Design review of a nanobody against a Rhizobiaceae DUF1344 domain-containing protein

The starting design is a 119-residue nanobody (VHH) modelled against a DUF1344 domain-containing protein from Rhizobiaceae.

Starting design: QLQLQESGPGLVKPSETLSLTCTVSGGSISIGKLLWGWIRQPPGKGLEWIGHIDYDGNAEYEPSLENRVTISVDTSKNQFSLKLSSVTAADTAVYYCARRHRRLNILHRGQGTLVTVSS

Target, possibly one domain of the full protein: MRFVVATLLATASFLSPISGFAESADVEATIKKVDTANLVLTLDDGKTYQAPEEFNFDGLEAGVKVIVFYTEVDGKRVINDLDIVK

Predicted structure:
């Protein structure tokens, strides 16, 4: 059972969307503000997203359109991954 | 809000090609960390992965279908498509288009469209 879960987490599947315990989600929006000191992105959806330590902010500034993949942990939207939308 | 909508003929004759399009709205298809896929559910059976493609055109297919399936992407139309050739009654299913992250367990799926293979 745990082996199967670990395998699925390593190679996510098209067959079993797991939205659940950690509420993984994504949002496509335009950056309003980048706060590198506090590791926070504010998007034009009116919400804030917490970047992890050592997050690469290169190319991220107000006006840039992004897709943010995040998990809600203790009321915070913690960024798991991010891409700039071309 | 992101929406994935399947479109195409709901009835296909045996030996012909099943052709579906997924139109992506409320989000961009040209995102390098995402995969765009097709899955299906035959009547009374579980979901089956058909294949997926990234926006650069790199595709992977279920091995048992590989010789009959083509998935294509058209970034200018924000669409991707499925062609499944030489269909039989075994290809009757509800077909879903889907978007997933390459590594993270994040998936969006369309509402599905029934395709029946029948004379």
């Amino acid at each position: 059972m745990r082996f199967v879960v670990a395998t699925l987490l390593a190679t996510a599947s098209f067959l079993s969307p797991i939205s659940g315990f950690a509420e993984s989600a994504d949002v496509e929006a335009t950056i309003k503000k980048v706060d590198t000191a506090n590791l926070v992105l504010t998007l034009d959806d009116g919400k804030t997203y917490q970047a992890p330590e050592e997050f690469n902010f290169d190319g991220l500034e107000a006006g840039v359109k992004v897709i943010v993949f995040y998990t809600e942990v203790d009321g915070k939207r913690v960024i798991n991954d991010l891409d700039i939308v071309k | 809000q992101l929406q994935l909508q399947e479109s195409g003929p709901g009835l296909v004759k045996p030996s012909e090609t099943l052709s579906l399009t997924c139109t992506v709205s409320g989000g961009s298809i040209s995102i390098g960390k995402l995969l765009w896929g097709w899955i299906r559910q035959p009547p009374g059976k579980g979901l089956e992965w058909i294949g997926h493609i990234d926006y650069d055109g790199n595709a992977e297919y279920e091995p048992s279908l590989e010789n009959r399936v083509t998935i294509s992407v058209d970034t200018s139309k924000n669409q991707f498509s499925l062609k499944l050739s030489s269909v039989t009654a075994a290809d009757t299913a509800v077909y879903y288009c889907a978007r997933r992250h390459r590594r993270l367990n994040i998936l969006h799926r369309g509402q599905g469209t029934l395709v029946t293979v029948s004379s």

Structures and binding changes alike come from computer prediction, with nothing measured at the bench. Residues are numbered sequentially along each chain, not by an antibody scheme.

The nanobody covers two target surfaces. On the strands, CDR1 and CDR3 meet hydrophobic Ile67 and Phe69 and acidic Asp26, Glu28, Asp81 and Asp83, with salt bridges from binder Lys33 to target Asp81 and binder Arg99 to target Asp26. At the end of a helix, target Phe14 is surrounded by all three CDRs and framework Trp49, while neighbouring Leu15 lies against the framework. Each round makes replacements in the parent, the best design so far, and is compared with it.

1. Gly32 to Glu and Leu35 to Ile in CDR1, with Ala98 to Glu in CDR3, leave computed binding about the same. Position 32 keeps its backbone hydrogen bond to target Asp83 but brings a negative charge beside it. Positions 35 and 98 lose steady contact with target Phe14, and the nanobody shifts. The contacts do not explain why this costs so little. The parent stays.

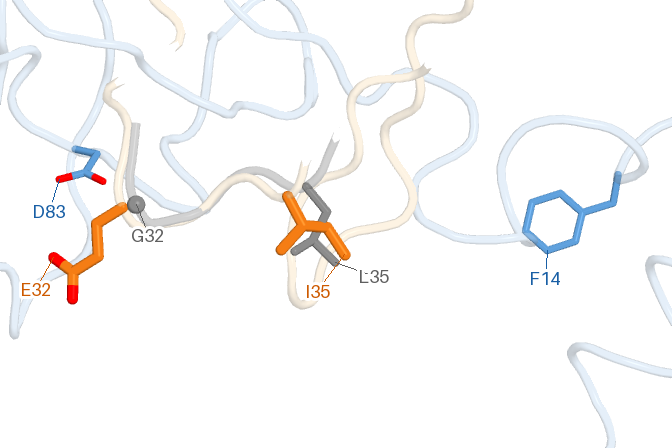
Gly32 to Glu and Leu35 to Ile near target Phe14 and Asp83, with old side chains gray, new ones orange and target residues blue. These views use one predicted model apiece and draw its polar contacts as dashes; the text counts only contacts that most of the models share.

2. Ile31 to Ser in CDR1 is expected to enhance affinity. Isoleucine lies against target Ile67, Asp83 and Val85. Serine gives up the hydrophobic contacts and hydrogen bonds to Asp83, while binder Ser28 gains a hydrogen bond to target Glu28. A smaller side chain may let the loop settle against the strands, with the hydroxyl suiting its acidic neighbour. This variant becomes the parent.

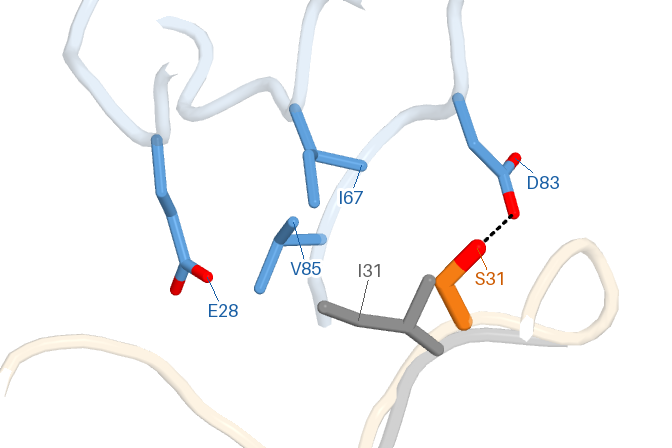
Ile31 to Ser, with target Glu28, Ile67, Asp83 and Val85.

3. With Trp36 to Leu in CDR1, computed binding goes down sharply. The tryptophan only grazes target Phe14, yet the variant cannot be placed reliably on the target. So slight a contact hardly explains the loss; the large ring may instead support the nanobody's own structure. Trp36 is kept.

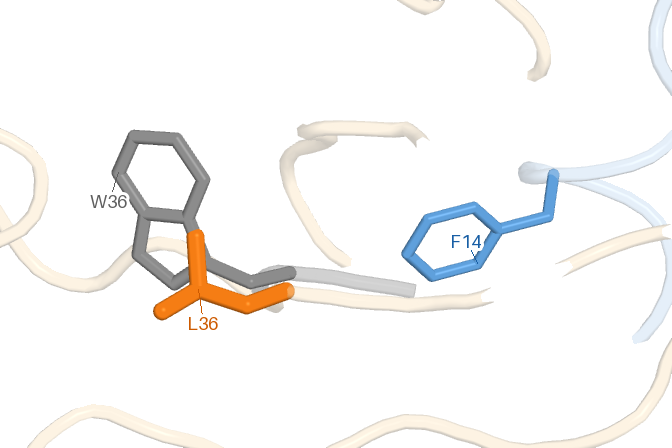
Trp36 to Leu, overlaid on the parent's pose beside target Phe14.

4. Ser31 to Arg, Tyr55 to Asp and Leu107 to Tyr, one in each CDR, are expected to give a much weaker binder. In the parent, these positions respectively hydrogen bond to target Asp83, brush Lys86 and rest against Phe14. No dependable complex emerges for the variant, which is dropped. Extra bulk at 31 or 107 could crowd the interface, but the effects cannot be separated.

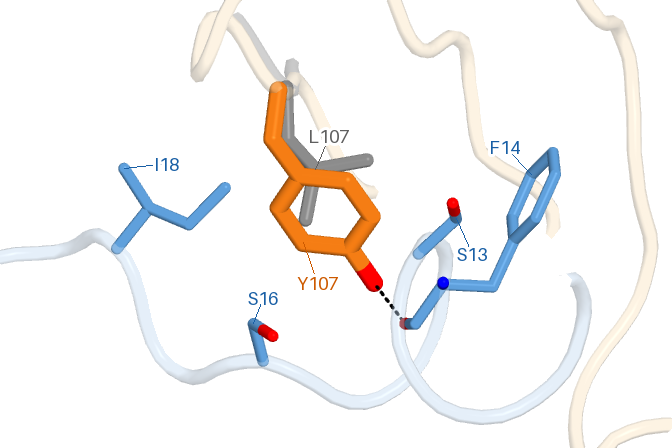
Leu107 to Tyr among target Ser13, Phe14, Ser16 and Ile18.

5. Ser31 to Leu, with Arg100 to Tyr and Ile106 to Arg in CDR3, is expected to reduce affinity greatly. The old side chains at 31 and 100 hydrogen bond to target Asp83 and Ser13, and the isoleucine touches target Ser24 and Phe69. The variant's placement is uncertain, perhaps because both binding surfaces are disturbed at once. The parent stands.

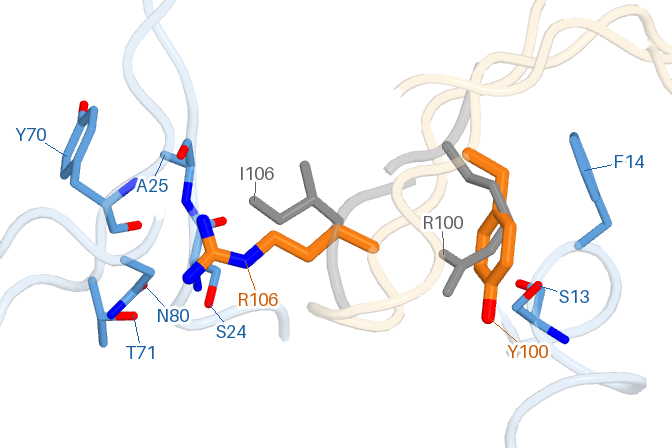
Ile106 to Arg and Arg100 to Tyr on the parent's pose, near target Ser13, Phe14, Ser24 and Asn80.

6. Computed binding goes down with Lys33 to Ile in CDR1. Isoleucine keeps the lysine's contacts with target Phe69 and Asp83 but cannot form its salt bridge to Asp81. New contacts from binder Ser30 to target Lys86, and from the binder Gly32 backbone to target Asp83, do not compensate. The positive charge appears useful on this acidic patch, and Lys33 stays.

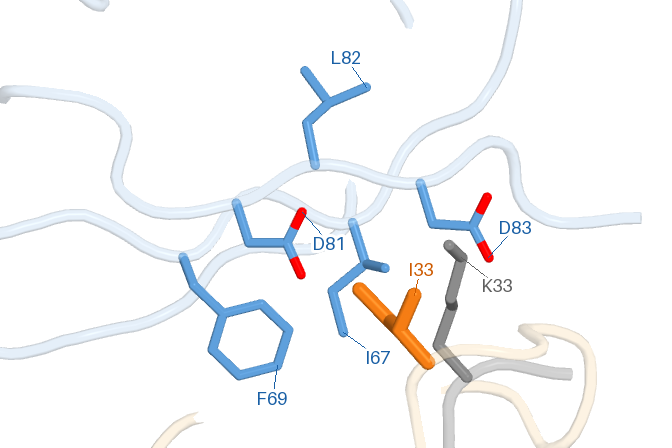
Lys33 to Ile, with target Phe69, Asp81, Leu82 and Asp83.

7. Ser31 to Leu, this time alone, is expected to make a far weaker binder. Leucine trades the hydrogen bond to target Asp83 for hydrophobic contact with Ile67 and Val85. The starting isoleucine reaches the same pair and also trails serine, which suggests that covering them does not repay the room a side chain this large needs. The replacement is discarded.

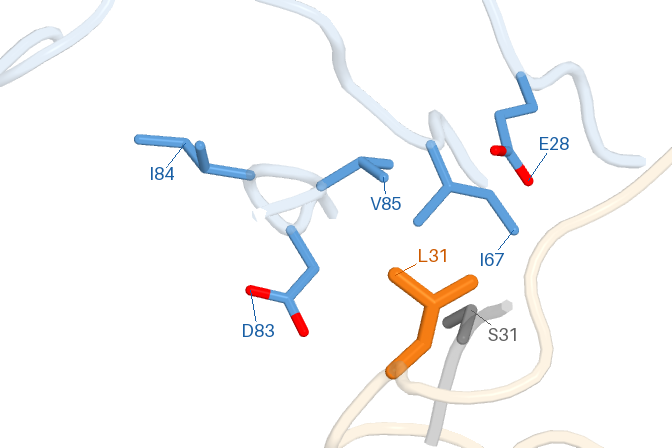
Ser31 to Leu beside target Ile67, Asp83 and Val85.

8. Arg102 to Glu in CDR3 leaves expected affinity essentially unchanged. Neither side chain holds a lasting contact with the target, which probably explains why even a charge reversal is tolerated. The parent keeps its arginine.

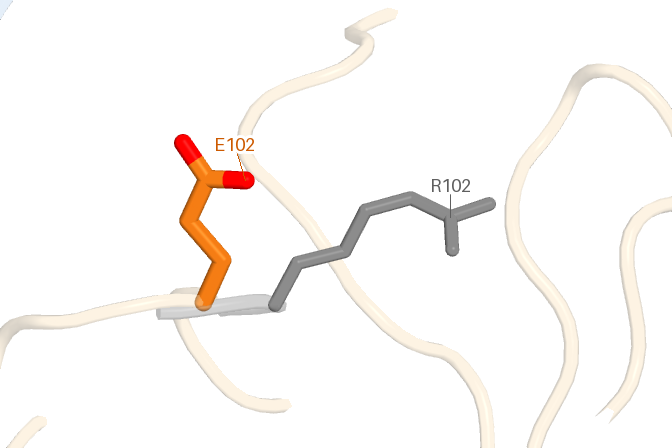
Arg102 to Glu, with no target residue near enough to draw.

9. This round combines Gly27 to Tyr in CDR1 with Ala98 to Phe and Arg103 to Asn in CDR3, and computed binding falls steeply. In the parent, the glycine skims target Glu28, the alanine meets Phe14 and the arginine forms a salt bridge with Asp81. The variant has no trustworthy binding geometry. Rings in place of very small residues, or the lost charge, could be responsible. None is carried forward.

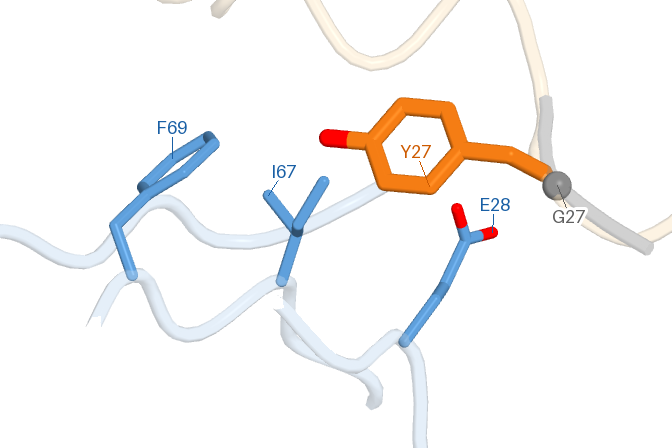
Gly27 to Tyr on the parent's pose, with target Glu28, Ile67 and Phe69.

10. Ser28 to Asn and Gly37 to Tyr in CDR1, with Arg100 to Gln, are expected to reduce affinity severely. The parent's Ser28 hydrogen bonds to target Glu28 through both backbone and side chain, while its Gly37 and Arg100 border target Phe14. The new complex is too uncertain to read, though tyrosine may not fit where glycine sits. The parent is retained.

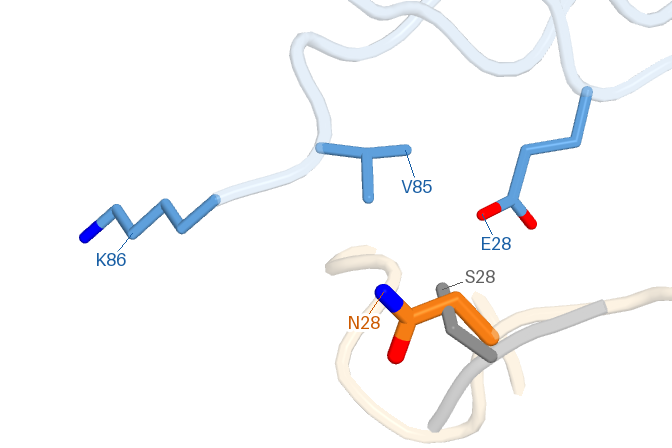
Ser28 to Asn on the parent's pose, with target Glu28, Val85 and Lys86.

11. With Ser28 to Val, plus His101 to Arg and Asn105 to Ser in CDR3, the design is expected to be a much weaker binder. Valine lacks the hydroxyl that bonds to target Glu28. Arginine may not reproduce the way histidine both leans on target Phe69 and hydrogen bonds to Asp81. Binder Asn105 makes only glancing contact in this parent. Without a reliable pose these reasons remain conjecture, and the variant is set aside.

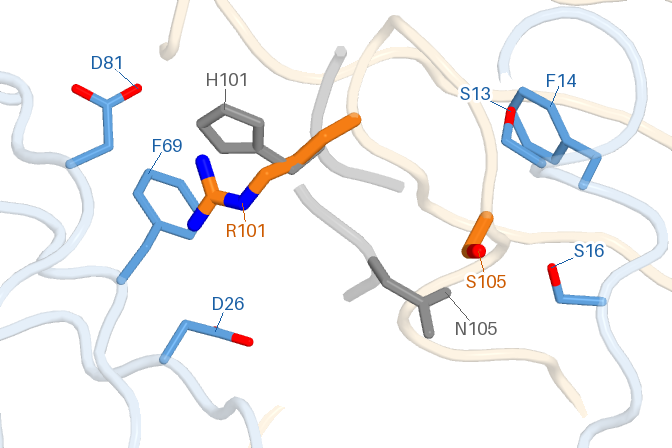
His101 to Arg and Asn105 to Ser on the parent's pose, near target Ser16, Phe69 and Asp81.

12. Computed binding holds about level with Arg100 to Lys. Lysine still lies along target Ser13 and Phe14 but loses the hydrogen bond to Ser13. That bond seems dispensable, at least while a long, positively charged side chain fills the space. Arg100 remains in the parent.

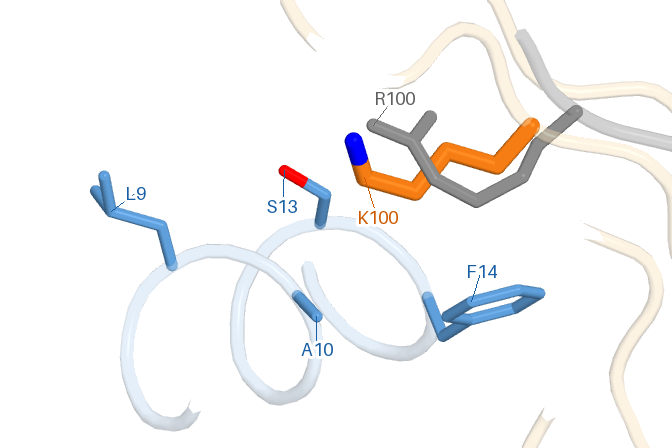
Arg100 to Lys, with target Leu9, Ala10, Ser13 and Phe14.

13. Ser30 to Asn and Ser31 to Val in CDR1, with Ile106 to Asn in CDR3, are expected to enhance affinity greatly. Position 30, previously at the fringe, now forms a backbone-to-backbone hydrogen bond with target Lys86. Valine loses serine's hydrogen bond but fits against target Ile67 and Asp83, perhaps because it is more compact than leucine or isoleucine. Binder Asn106 keeps contact with target Phe69 and adds hydrogen bonds to Asp26 and the Ser24 backbone, which an isoleucine side chain cannot make. The backbones of binder Gly32 and Lys33 also gain bonds to target Asp83, and that lysine bonds to the backbone of target Leu82. The wider polar network plausibly explains the gain, though no single replacement can be credited. All three enter the parent.

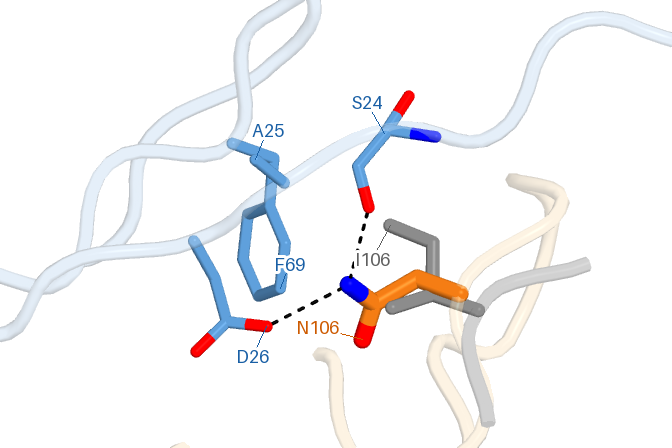
Ile106 to Asn, with target Ser24, Ala25, Asp26 and Phe69.

14. Gly27 to Ala, Gly32 to Arg and Ala98 to Arg send computed binding far down. The original residues respectively brush target Glu28, make a backbone bond to Asp83 and sit against Phe14. The variant finds no convincing position and is dropped. Although the target's strands are acidic, arginine may be too large for these sites.

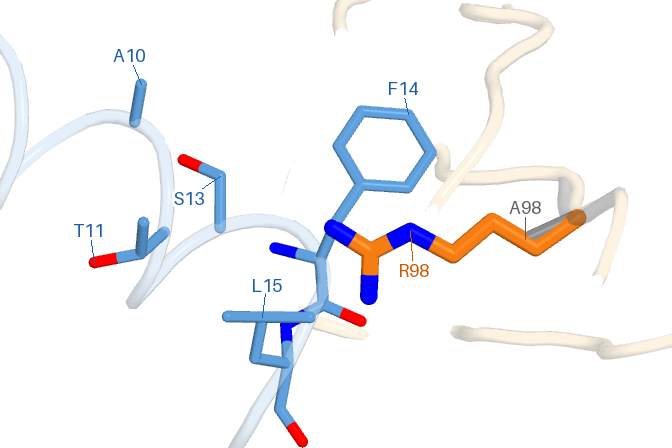
Ala98 to Arg on the parent's pose, near target Ala10, Thr11, Phe14 and Leu15.

15. Val31 to Asn, Trp36 to Met and Arg100 to Leu are expected to yield a far weaker binder. They remove the valine that meets target Ile67 and Asp83, the ring near target Phe14 and the arginine that bonds to the backbone of target Ser13. New contacts cannot be assigned with confidence. Round 3 suggests that losing the tryptophan might suffice, although methionine is not tested alone. The parent stays.

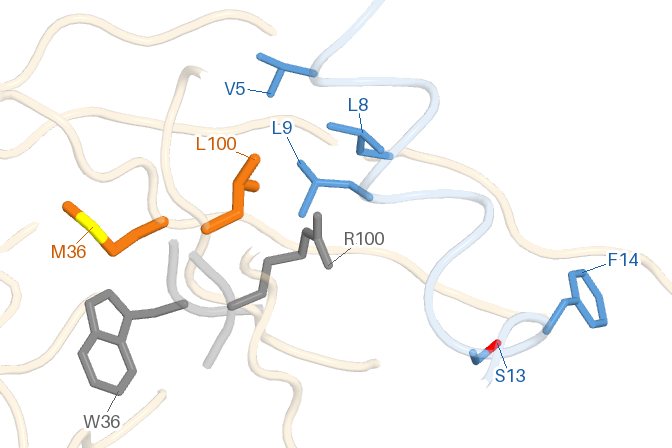
Arg100 to Leu and Trp36 to Met, with target Leu9, Ser13 and Phe14.

16. Asn30 to Asp, Val31 to Tyr and Lys33 to Met, all in CDR1, are expected to reduce affinity. Aspartate swaps the backbone bond with target Lys86 for a salt bridge, and tyrosine leaves target Ile67 to hydrogen bond with Asp81. Methionine loses the lysine's salt bridge and hydrogen bonds, while binder Ser28 and Gly32 lose their bonds too. The new side-chain pairings apparently cannot replace the loop's wider network, and they are not kept.

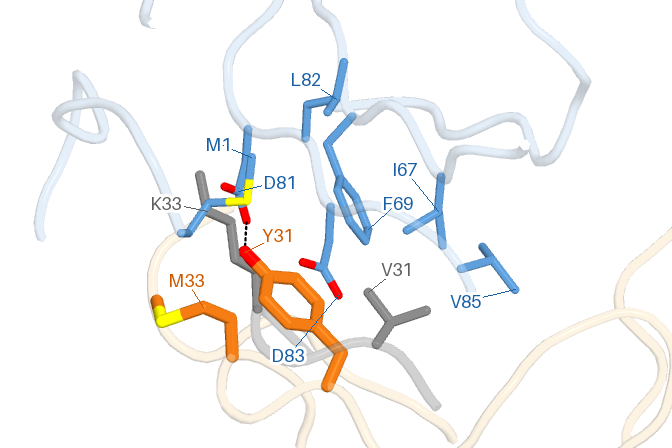
Val31 to Tyr and Lys33 to Met among target Ile67, Phe69, Asp81 and Asp83.

17. After Ala98 to Phe, Asn105 to Thr and Asn106 to His in CDR3, computed binding drops substantially. The parent's Asn105 now bonds to the backbones of target Phe21 and Ser24, whereas threonine holds no steady contact. Histidine touches target Ser24 without the old hydrogen bonds. The nanobody shifts, with binder positions 35, 49 and 98 leaving target Phe14 and binder Ile39 leaving target Leu15. Disruption of both surfaces probably accounts for the loss. The parent is unchanged.

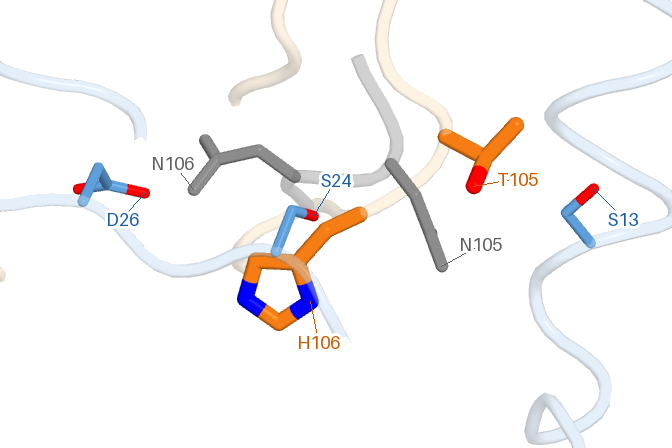
Asn105 to Thr and Asn106 to His near target Ser13, Ser24 and Asp26, with the parent overlaid on the variant's pose.

18. His101 to Val, Asn105 to Val and Leu107 to Val are expected to weaken binding greatly. Valine cannot supply the side-chain hydrogen bonds from 101 to target Asp81 or from 105 to target Phe21, and it has less reach than leucine toward target Phe14. Any of these could matter, but the modelled arrangement is too doubtful to tell. The parent carries on.

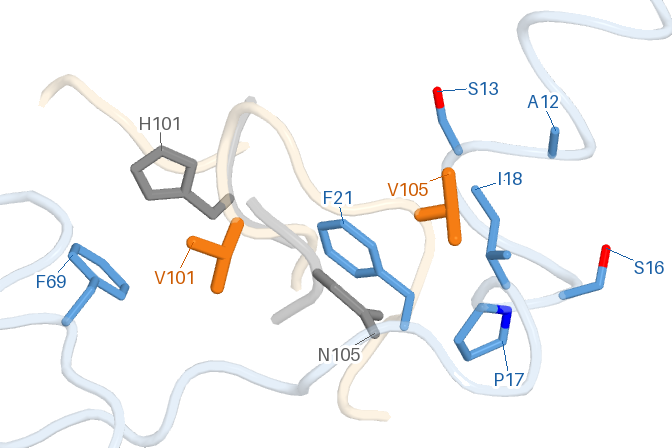
Asn105 to Val and His101 to Val on the parent's pose, near target Ser16, Phe21 and Phe69.

19. Lys33 to Gly, Arg100 to Phe and Asn105 to Glu lower computed binding. Glycine retains only the backbone bond to target Asp83, and phenylalanine loses the arginine's hold on target Ser13 and Phe14. Glutamate keeps the backbone bond to target Ser24 but loses the bond to Phe21 and sits near Glu23, where repulsion is likely. The pose shifts, and binder Gly32, Leu35 and Ile39 also lose contacts. These replacements are not adopted.

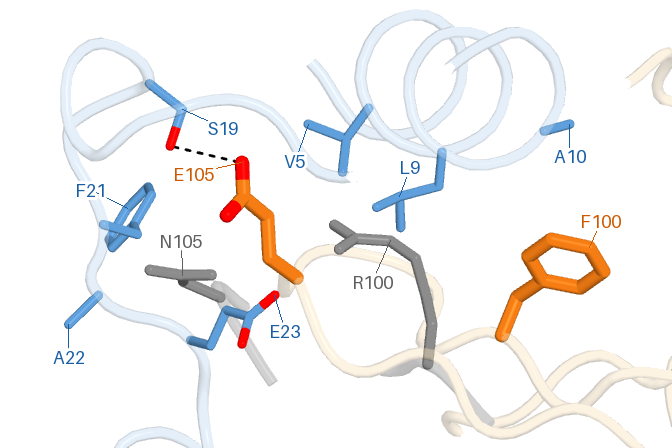
Asn105 to Glu and Arg100 to Phe, with target Leu9, Ala10, Phe21 and Glu23.

The best design overall comes from round 13 and differs from the start by Ser30 to Asn, Ile31 to Val and Ile106 to Asn. It is expected to be a much stronger binder than the starting design, and its interface is predicted with confidence.

Final design: QLQLQESGPGLVKPSETLSLTCTVSGGSINVGKLLWGWIRQPPGKGLEWIGHIDYDGNAEYEPSLENRVTISVDTSKNQFSLKLSSVTAADTAVYYCARRHRRLNNLHRGQGTLVTVSS

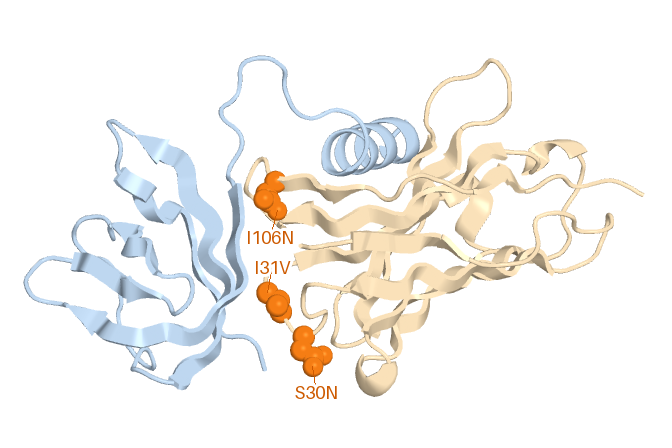
The final complex, with the target pale blue, the binder pale orange and side chains that differ from the start as orange spheres.

The predictions favor a binder that hydrogen bonds along the target's acidic strands while enclosing target Phe14. In CDR1, that means Ser28 facing target Glu28, Asn30 pairing with the backbone of target Lys86, a small residue such as valine or serine at 31, and positively charged Lys33 beside target Asp81. In CDR3, the favored design uses Asn105 and Asn106 to bond to the target backbone at Phe21 and Ser24. Its Arg99, Asn106 and His108 engage target Asp26, and its His101 and Arg103 engage target Asp81.

Hydrophobic cover comes from binder Leu34 and Leu104 at target Phe69, from binder Leu35, Trp49, Ala98 and Leu107 at target Phe14, and from framework Ile39 and Leu47 at target Leu15. Binder position 100 accepts arginine or lysine, and 102 tolerates charge reversal. Single replacements argue against leucine at 31 or 36 and isoleucine at 33. On the less certain evidence of combined replacements, the predictions also disfavor phenylalanine or arginine at 98, tyrosine for the glycines at 27 and 37, uncharged residues at 100, and giving up the asparagines at 105 and 106.